# Designing a nanobody against an antibiotic biosynthesis monooxygenase

The target is an antibiotic biosynthesis monooxygenase from the Bacteroidota/Chlorobiota group, possibly a single domain of the full protein. The site is a largely helical surface, bordered by loops and a little strand, where nonpolar and charged side chains lie close together.

Target sequence: MPKPLIRIVTMTFRPECAAAFVQLFDSVSDRIRRSPGCRHLTLLRDVDHPARFTTYSVWDSQDHLDDYRATTLFETTWKETKSMFAEPPVATSYVVERSDGAITSNQPLAGT

Starting nanobody (VHH): QVQLVESGGGSVQAGGSLRLSCAASGYTGSILSYGWFRQAPGKEREGVAALATNGDYTYYADSVKGRFTVSLDNAKNTVYLQMNSLKPEDTALYYCAAVVPRRGSSGGTSFDYYWGQGTQVTVSA

This is the structural model for those sequences.
């Protein structure tokens, strides 16, 4: 059984752009979620910083994530997303080392 | 097209209060958020406050938290900035901005930004 890849991206937006980012996410999230190998996609908002968001996504493999990142969907979404940043994003990928449950559940992985 | 007109600027002594207004007109039904910005001479423009029109969040810069309050009257398409306990360092040209989904962008995949001309706030010691 291949280990899933967990991708965590934290983004800090200019404050006037936070609502626009949420709408952008809502407009594309179903299409992202239906990408080959995508198992899960969740958007989190920082409780202490209302313009800071984290995407938590789960992929069948690094290759599946790489294929998604090469799509026009990703390219156009990211171009718009980048234009709204206040700070550089932080993105990290993980494989599960230990867990007490299915990490493909609706429970987001906390933090980066 | 959205037009934004700020008003309510003026001169006040330190410790005083002012209320800024930003009236939006045109295709205002699609506005996602408003922001207040300020720029003092010789300084970069900085974001002061923002709110989402659906009520999901408000934002304040650390330098104004507890002193400034942003609010929205959706019926009048007018956003306000209540500025209390004003300090000389609050002296600036204050701008309103609005963020709108771009026309032809059903589902909101790109956005237009509209700016007012600004209103001057001067706080004397």

Every structure and binding outcome here comes from a computational model, not from measurement. Residues are numbered sequentially along each chain, without an antibody numbering scheme. Each step makes one mutation in the parent, the best nanobody so far, and is compared with it.

## Thr58→Glu

Thr58, in the nanobody's CDR2, only grazes the target's Pro50. What happens if it becomes a negatively charged glutamate?

The mutation is predicted to be neutral, and the parent stays. Glu58 is just as peripheral, although the neighbouring Tyr57 loses its packing against the target's Ala19. The position probably lies too far out for the charge to matter.

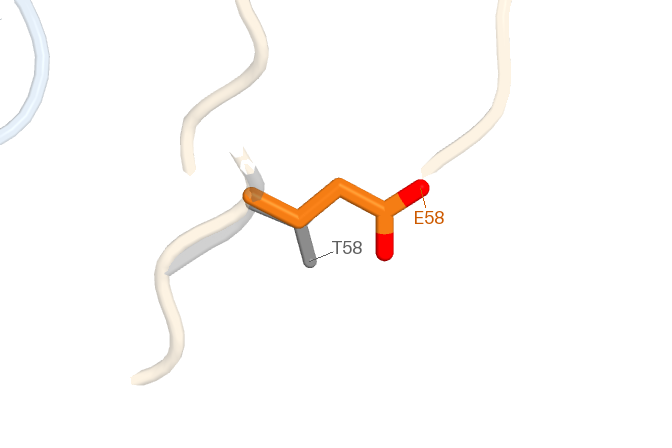
Thr58→Glu, with the old side chain gray and the new one orange; target residues, blue in these close-ups, are here too distant to be drawn. Dashes in these pictures mark polar contacts in a single prediction; the text counts only contacts that most of the models share.

## Phe111→His

Phe111 in CDR3 rests against the target's Ala20, Leu24, Glu80 and Met84. How does histidine, a smaller and more polar ring, fare in its place?

It ranks lower and is set aside. His111 still meets the target's Ala20 and forms a hydrogen bond to Gln23 and a backbone hydrogen bond to Glu80, but leaves Leu24 and Met84. The binder's Thr109 also loses Leu24, while its Pro101 picks up Gln23. The new polar contacts apparently cannot repay the loss of hydrophobic packing.

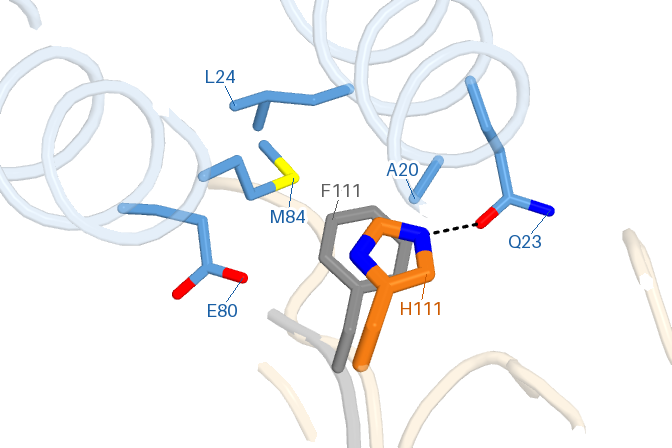
Phe111→His beside the target's Ala20, Gln23, Leu24, Glu80 and Met84.

## Ala50→Gly

Ala50 in CDR2 sets its methyl group against the target's Pro15. Glycine removes that group. How much difference can a methyl make?

The variant ranks far lower and is dropped. The model cannot place it reliably on the target, so there are no new contacts to interpret. The methyl may fill a snug space beside Pro15, or glycine may loosen the backbone supporting CDR2.

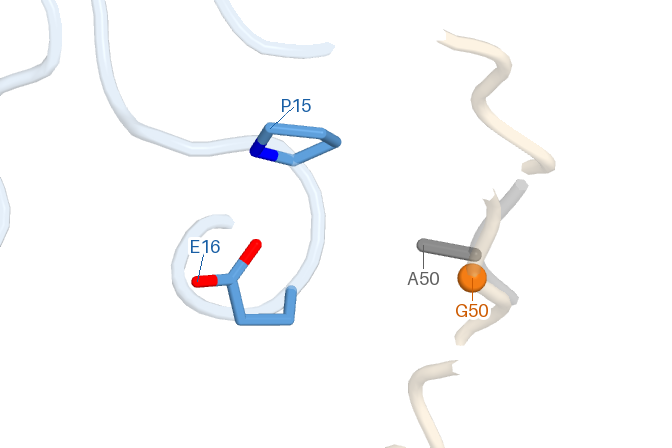
Ala50→Gly with the target's Pro15 and Glu16.

## Gly107→Thr

Gly107 in CDR3 makes only glancing contact with the target's Ser27. Does a branched threonine change anything?

The ranking is essentially unchanged, so glycine stays. Thr107 engages Ser27 no more closely, which suggests that there is room for a side chain here but little for it to grip.

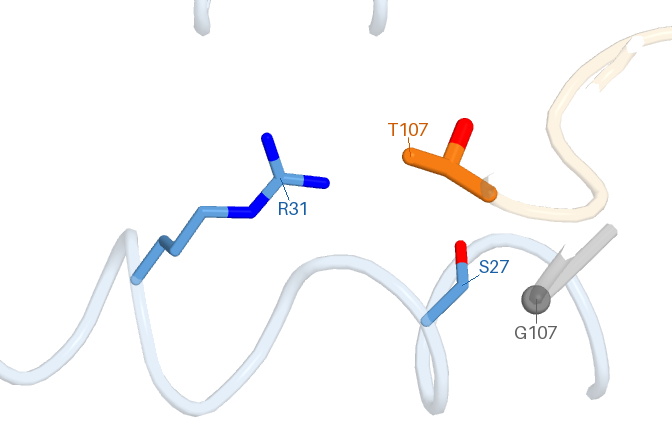
Gly107→Thr near the target's Ser27 and Arg31.

## Tyr59→Asn

Tyr59 in CDR2 lies against the target's Pro15. What follows when its ring gives way to asparagine's short amide?

This step is predicted to be deleterious, and tyrosine is retained. Asn59 still touches Pro15, the binder's Ala50 gains contact with the target's Glu16, and the binder's Tyr57 gains a hydrogen bond to the target backbone at Ala19. These contacts do not explain the drop, though a broad ring may cover proline better than an amide does.

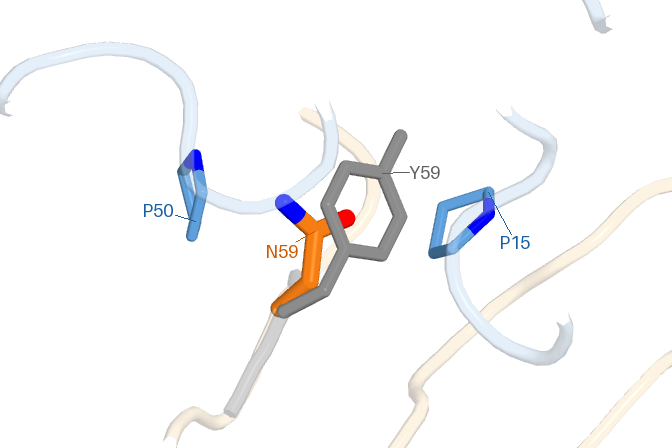
Tyr59→Asn with the target's Pro15 and Pro50.

## Gly108→Ile

Gly108 in CDR3 skims the target's Gln23, Leu24 and Ser27. How does this helical surface receive a bulky, nonpolar isoleucine?

The variant ranks higher and becomes the parent. Ile108 settles against the target's Val28 and Thr76. Elsewhere in the binder, Ser106 gains a backbone hydrogen bond to the target's Arg31, Pro101 meets the target's Gln23, Tyr57 shifts its packing from the target's Ala19 to Pro15, and Thr109 lets go of the target's Leu24. Burying more nonpolar surface is a likely source of the gain, perhaps helped by the resettled loop.

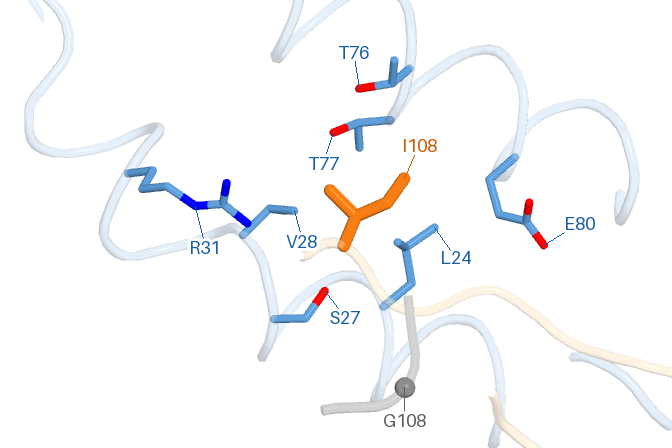
Gly108→Ile, with the old binder laid onto the new pose, among target residues including Leu24, Val28, Arg31 and Thr76.

## Leu32→Phe

In this parent, Leu32 of CDR1 sits on the target's Ala19 and Ala20. Phenylalanine is also hydrophobic, but larger and flatter. Which way does the ranking move?

The mutation is predicted to be strongly deleterious, and leucine stays. No dependable bound arrangement emerges. A plausible reading is that these small alanines let the target helix come very close, leaving no space for a rigid ring.

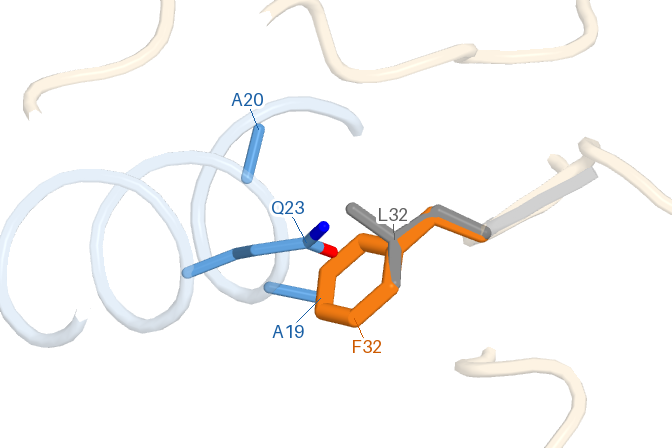
Leu32→Phe, with the variant laid onto the earlier design's pose, beside the target's Ala19, Ala20 and Gln23.

## Thr58→Ser

The binder's Thr58 still sits at the fringe of the target's Pro50. Does trimming it to serine, which keeps the hydroxyl, matter?

The two designs rank about level, and the parent is kept. Ser58 remains marginal, while the adjacent Tyr57 trades packing on the target's Pro15 for packing on Ala19 and a hydrogen bond to its backbone. As with glutamate, position 58 appears to contribute little.

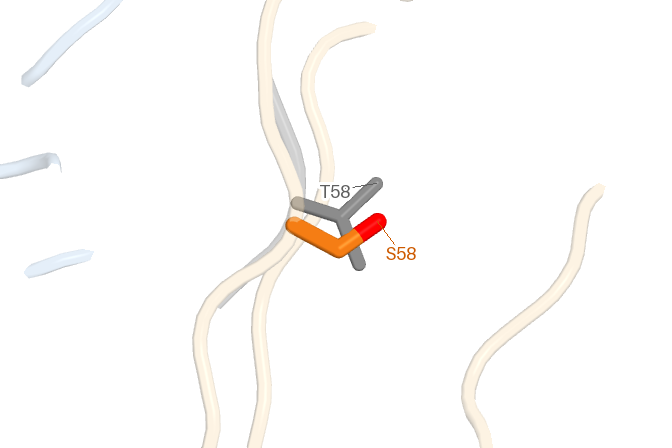
Thr58→Ser, with no target residue near enough to be drawn.

## Ile108→Ser

The binder's Ile108 contacts the target's Val28 and Thr76. What does a small, polar serine do there?

It ranks lower, so isoleucine is carried forward. Ser108 loses both partners and only brushes the target's Arg31, and the binder's Gly107 loses its backbone hydrogen bond to that arginine. With glycine and serine both below isoleucine, nonpolar bulk seems to be what this position rewards.

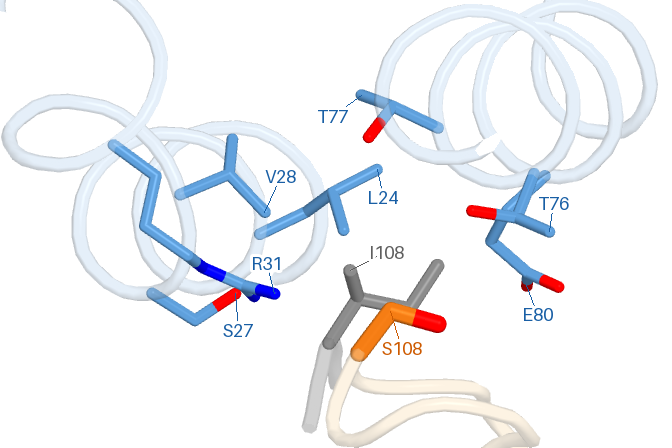
Ile108→Ser among target residues including Val28, Arg31 and Thr76.

## Tyr57→Asp

Tyr57 in CDR2 hydrogen-bonds to the backbone of the target's Pro15 and lies across Pro15, Ala18, Pro50 and Ala51. The target's Arg45 is nearby. How does a negatively charged aspartate compare?

The exchange is predicted to be deleterious and is not kept. Asp57 forms a salt bridge with Arg45 but gives up the ring's contacts. The binder's Tyr59 takes up the target's Ala18 and Ala51, and the binder's Ala50 reaches the target's Glu16. Charged groups must shed water to pair, so the bridge probably returns less than the tyrosine provides.

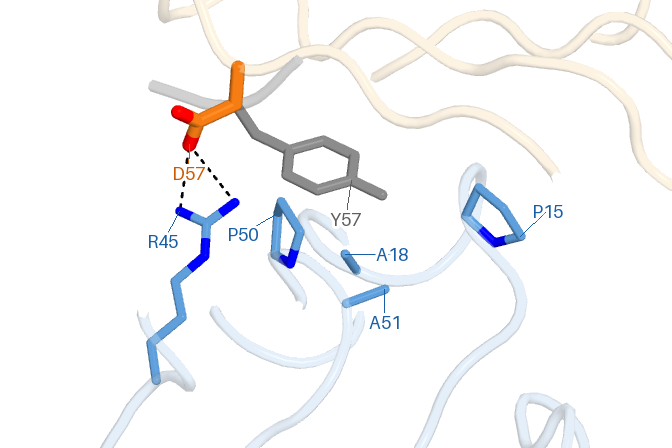
Tyr57→Asp with the target's Pro15, Ala18, Arg45, Pro50 and Ala51.

## Tyr113→Lys

Tyr113 in CDR3 leans on the target's Cys17, near its negative Glu16 and positive Arg14. What becomes of a lysine in such mixed company?

This mutation is predicted to be beneficial, and it joins Ile108 in the new parent. Lys113 lies along Glu16 and forms a salt bridge with it, despite the nearby like charge of Arg14. The binder's Ala50 also meets Glu16, and its Tyr57 adds packing on the target's Ala19 and a hydrogen bond to that residue's backbone, while its Ile108 loses the target's Val28. Attraction to Glu16 presumably outweighs the repulsion.

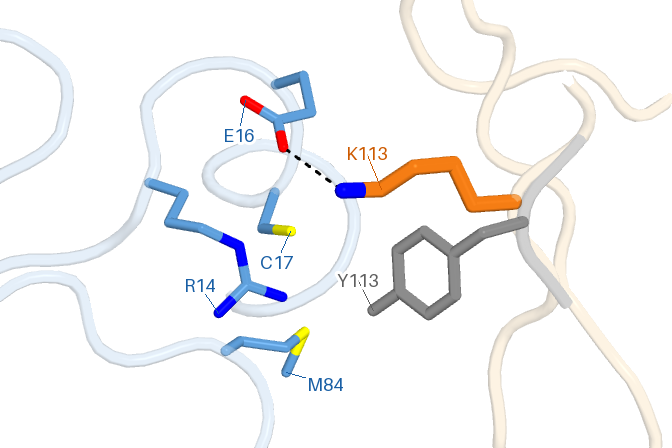
Tyr113→Lys with the target's Arg14, Glu16, Cys17 and Met84.

## Tyr59→Val

The binder's Tyr59 now touches both Pro15 and Pro50 of the target. How does a compact, hydrophobic valine serve against these prolines?

Valine ranks lower, and the parent stands. Val59 reaches the same prolines, so the contacts alone give no explanation. Since polar asparagine and nonpolar valine both fall short, the size or aromatic face of tyrosine is probably what counts.

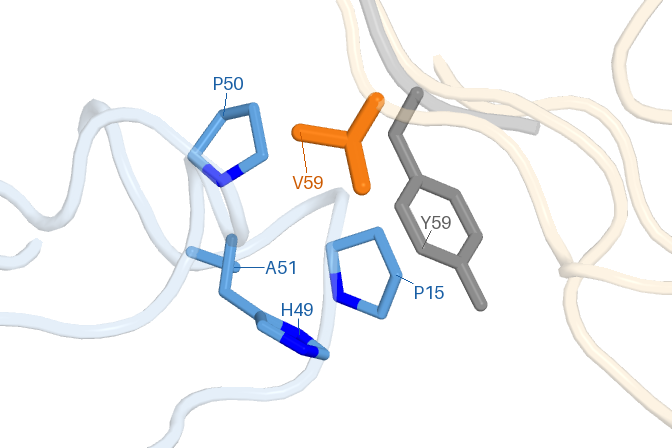
Tyr59→Val beside the target's Pro15, His49, Pro50 and Ala51.

## Lys113→Thr

The binder's Lys113 pairs with the target's Glu16 but also lies close to Arg14. A short, uncharged threonine removes both attraction and repulsion. Where does the balance fall?

The net effect is predicted to be deleterious, so lysine remains. Thr113 makes no lasting contact with the target, and the binder's Ala50 loses Glu16 as well. This supports the inference that a long, positive side chain earns its place by reaching Glu16.

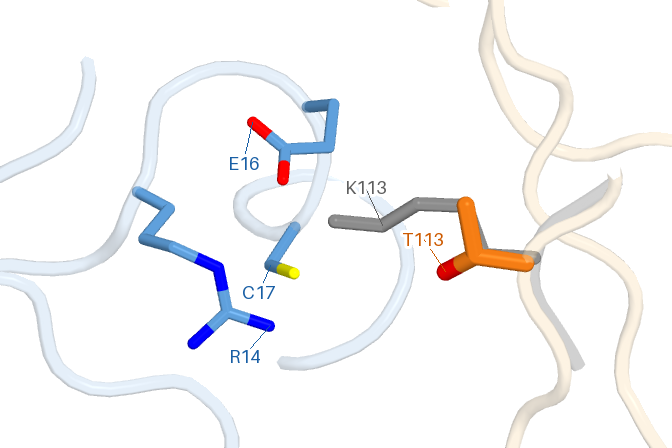
Lys113→Thr with the target's Arg14, Glu16 and Cys17.

## Tyr57→Glu

The binder's Tyr57 now covers the target's Pro15, Ala18, Ala19 and Pro50, with hydrogen bonds to the backbone at Pro15 and Ala19. What does glutamate, with a longer reach than aspartate, do here?

It too ranks lower and is discarded. Glu57 merely rests against the target's Arg45, without a salt bridge. Neither acid reproduces tyrosine's combination of packing and backbone hydrogen bonding, which likely accounts for both results.

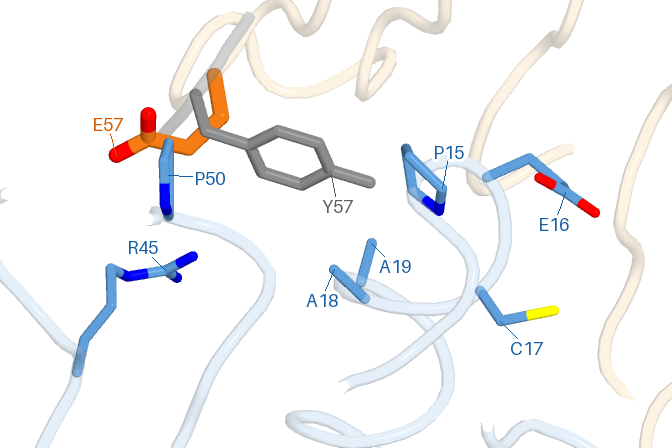
Tyr57→Glu among target residues including Pro15, Ala18, Ala19, Arg45 and Pro50.

## Ser106→Gly

Ser106 in CDR3 makes a backbone hydrogen bond to the target's Arg31. What happens when glycine removes its side chain?

The step is predicted to be neutral, and serine stays. Gly106 keeps the bond, though the binder's Tyr57 loses its hydrogen bond to the target's Ala19. A contact made through the main chain seems not to need serine's hydroxyl.

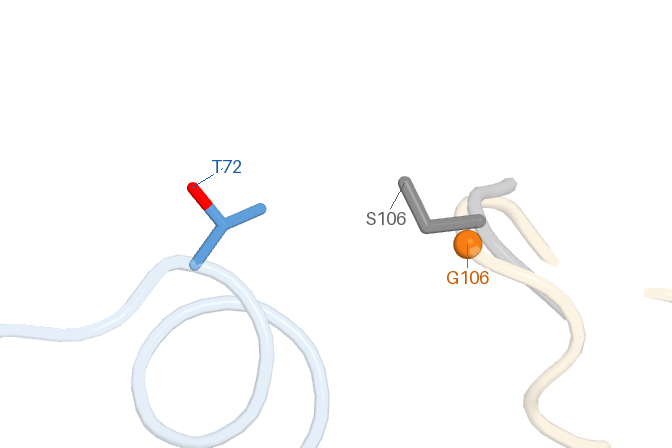
Ser106→Gly near the target's Thr72.

## Ser106→Leu

The binder's Ser106, with its backbone link to the target's Arg31, now becomes a larger, nonpolar leucine. Does added bulk shift the result?

The variant ranks about the same and is not adopted. Leu106 preserves the bond and adds packing against the target's Thr72 and Thr76, while the binder's Ile108 regains the target's Val28. Why these additions bring no predicted benefit is unclear, but serine, glycine and leucine all share the backbone bond, which may be what matters here.

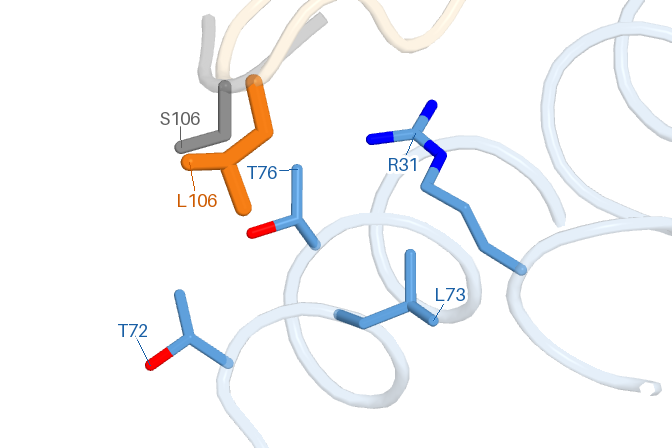
Ser106→Leu with the target's Arg31, Thr72, Leu73 and Thr76.

## The resulting design and what the target wants

The best design carries Gly108→Ile and Tyr113→Lys. It ranks far higher than the starting nanobody, and its interface is predicted with confidence.

Final sequence: QVQLVESGGGSVQAGGSLRLSCAASGYTGSILSYGWFRQAPGKEREGVAALATNGDYTYYADSVKGRFTVSLDNAKNTVYLQMNSLKPEDTALYYCAAVVPRRGSSGITSFDKYWGQGTQVTVSA

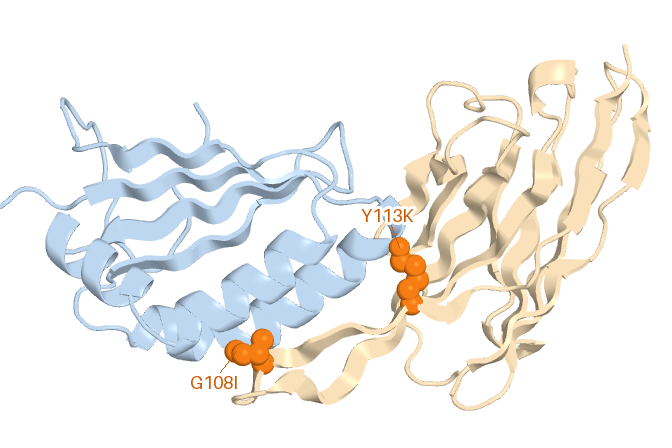
The whole final complex, with the target pale blue, the binder pale orange and the side chains changed by Gly108→Ile and Tyr113→Lys as orange spheres.

Around the target's Pro15 and Pro50, the predictions favor aromatic cover from CDR2: Tyr57, which also hydrogen-bonds to the target backbone, and Tyr59, with the small Ala50 beside them. The target's Glu16, contacted from the start by the binder's untested Ser33, Phe37 and Val99, is best served by a long, positive side chain at binder position 113.

Along the target helices, the predictions favor well-fitted hydrophobic side chains from the binder: Leu32 against the target's Ala19 and Ala20, Phe111 against its Leu24 and Met84, and Ile108 against its Thr76. Binder positions 58, 106 and 107 tolerate the substitutions tried, and the latter two hold the target's Arg31 through their backbone.

The binder changes predicted to cost most are glycine at 50 and phenylalanine at 32. The predictions also argue against acids at 57, smaller side chains at 59, histidine at 111, and short polar residues at 108 or 113. On this surface, a new polar contact is favored where it sacrifices little packing, and disfavored where it displaces a well-seated ring.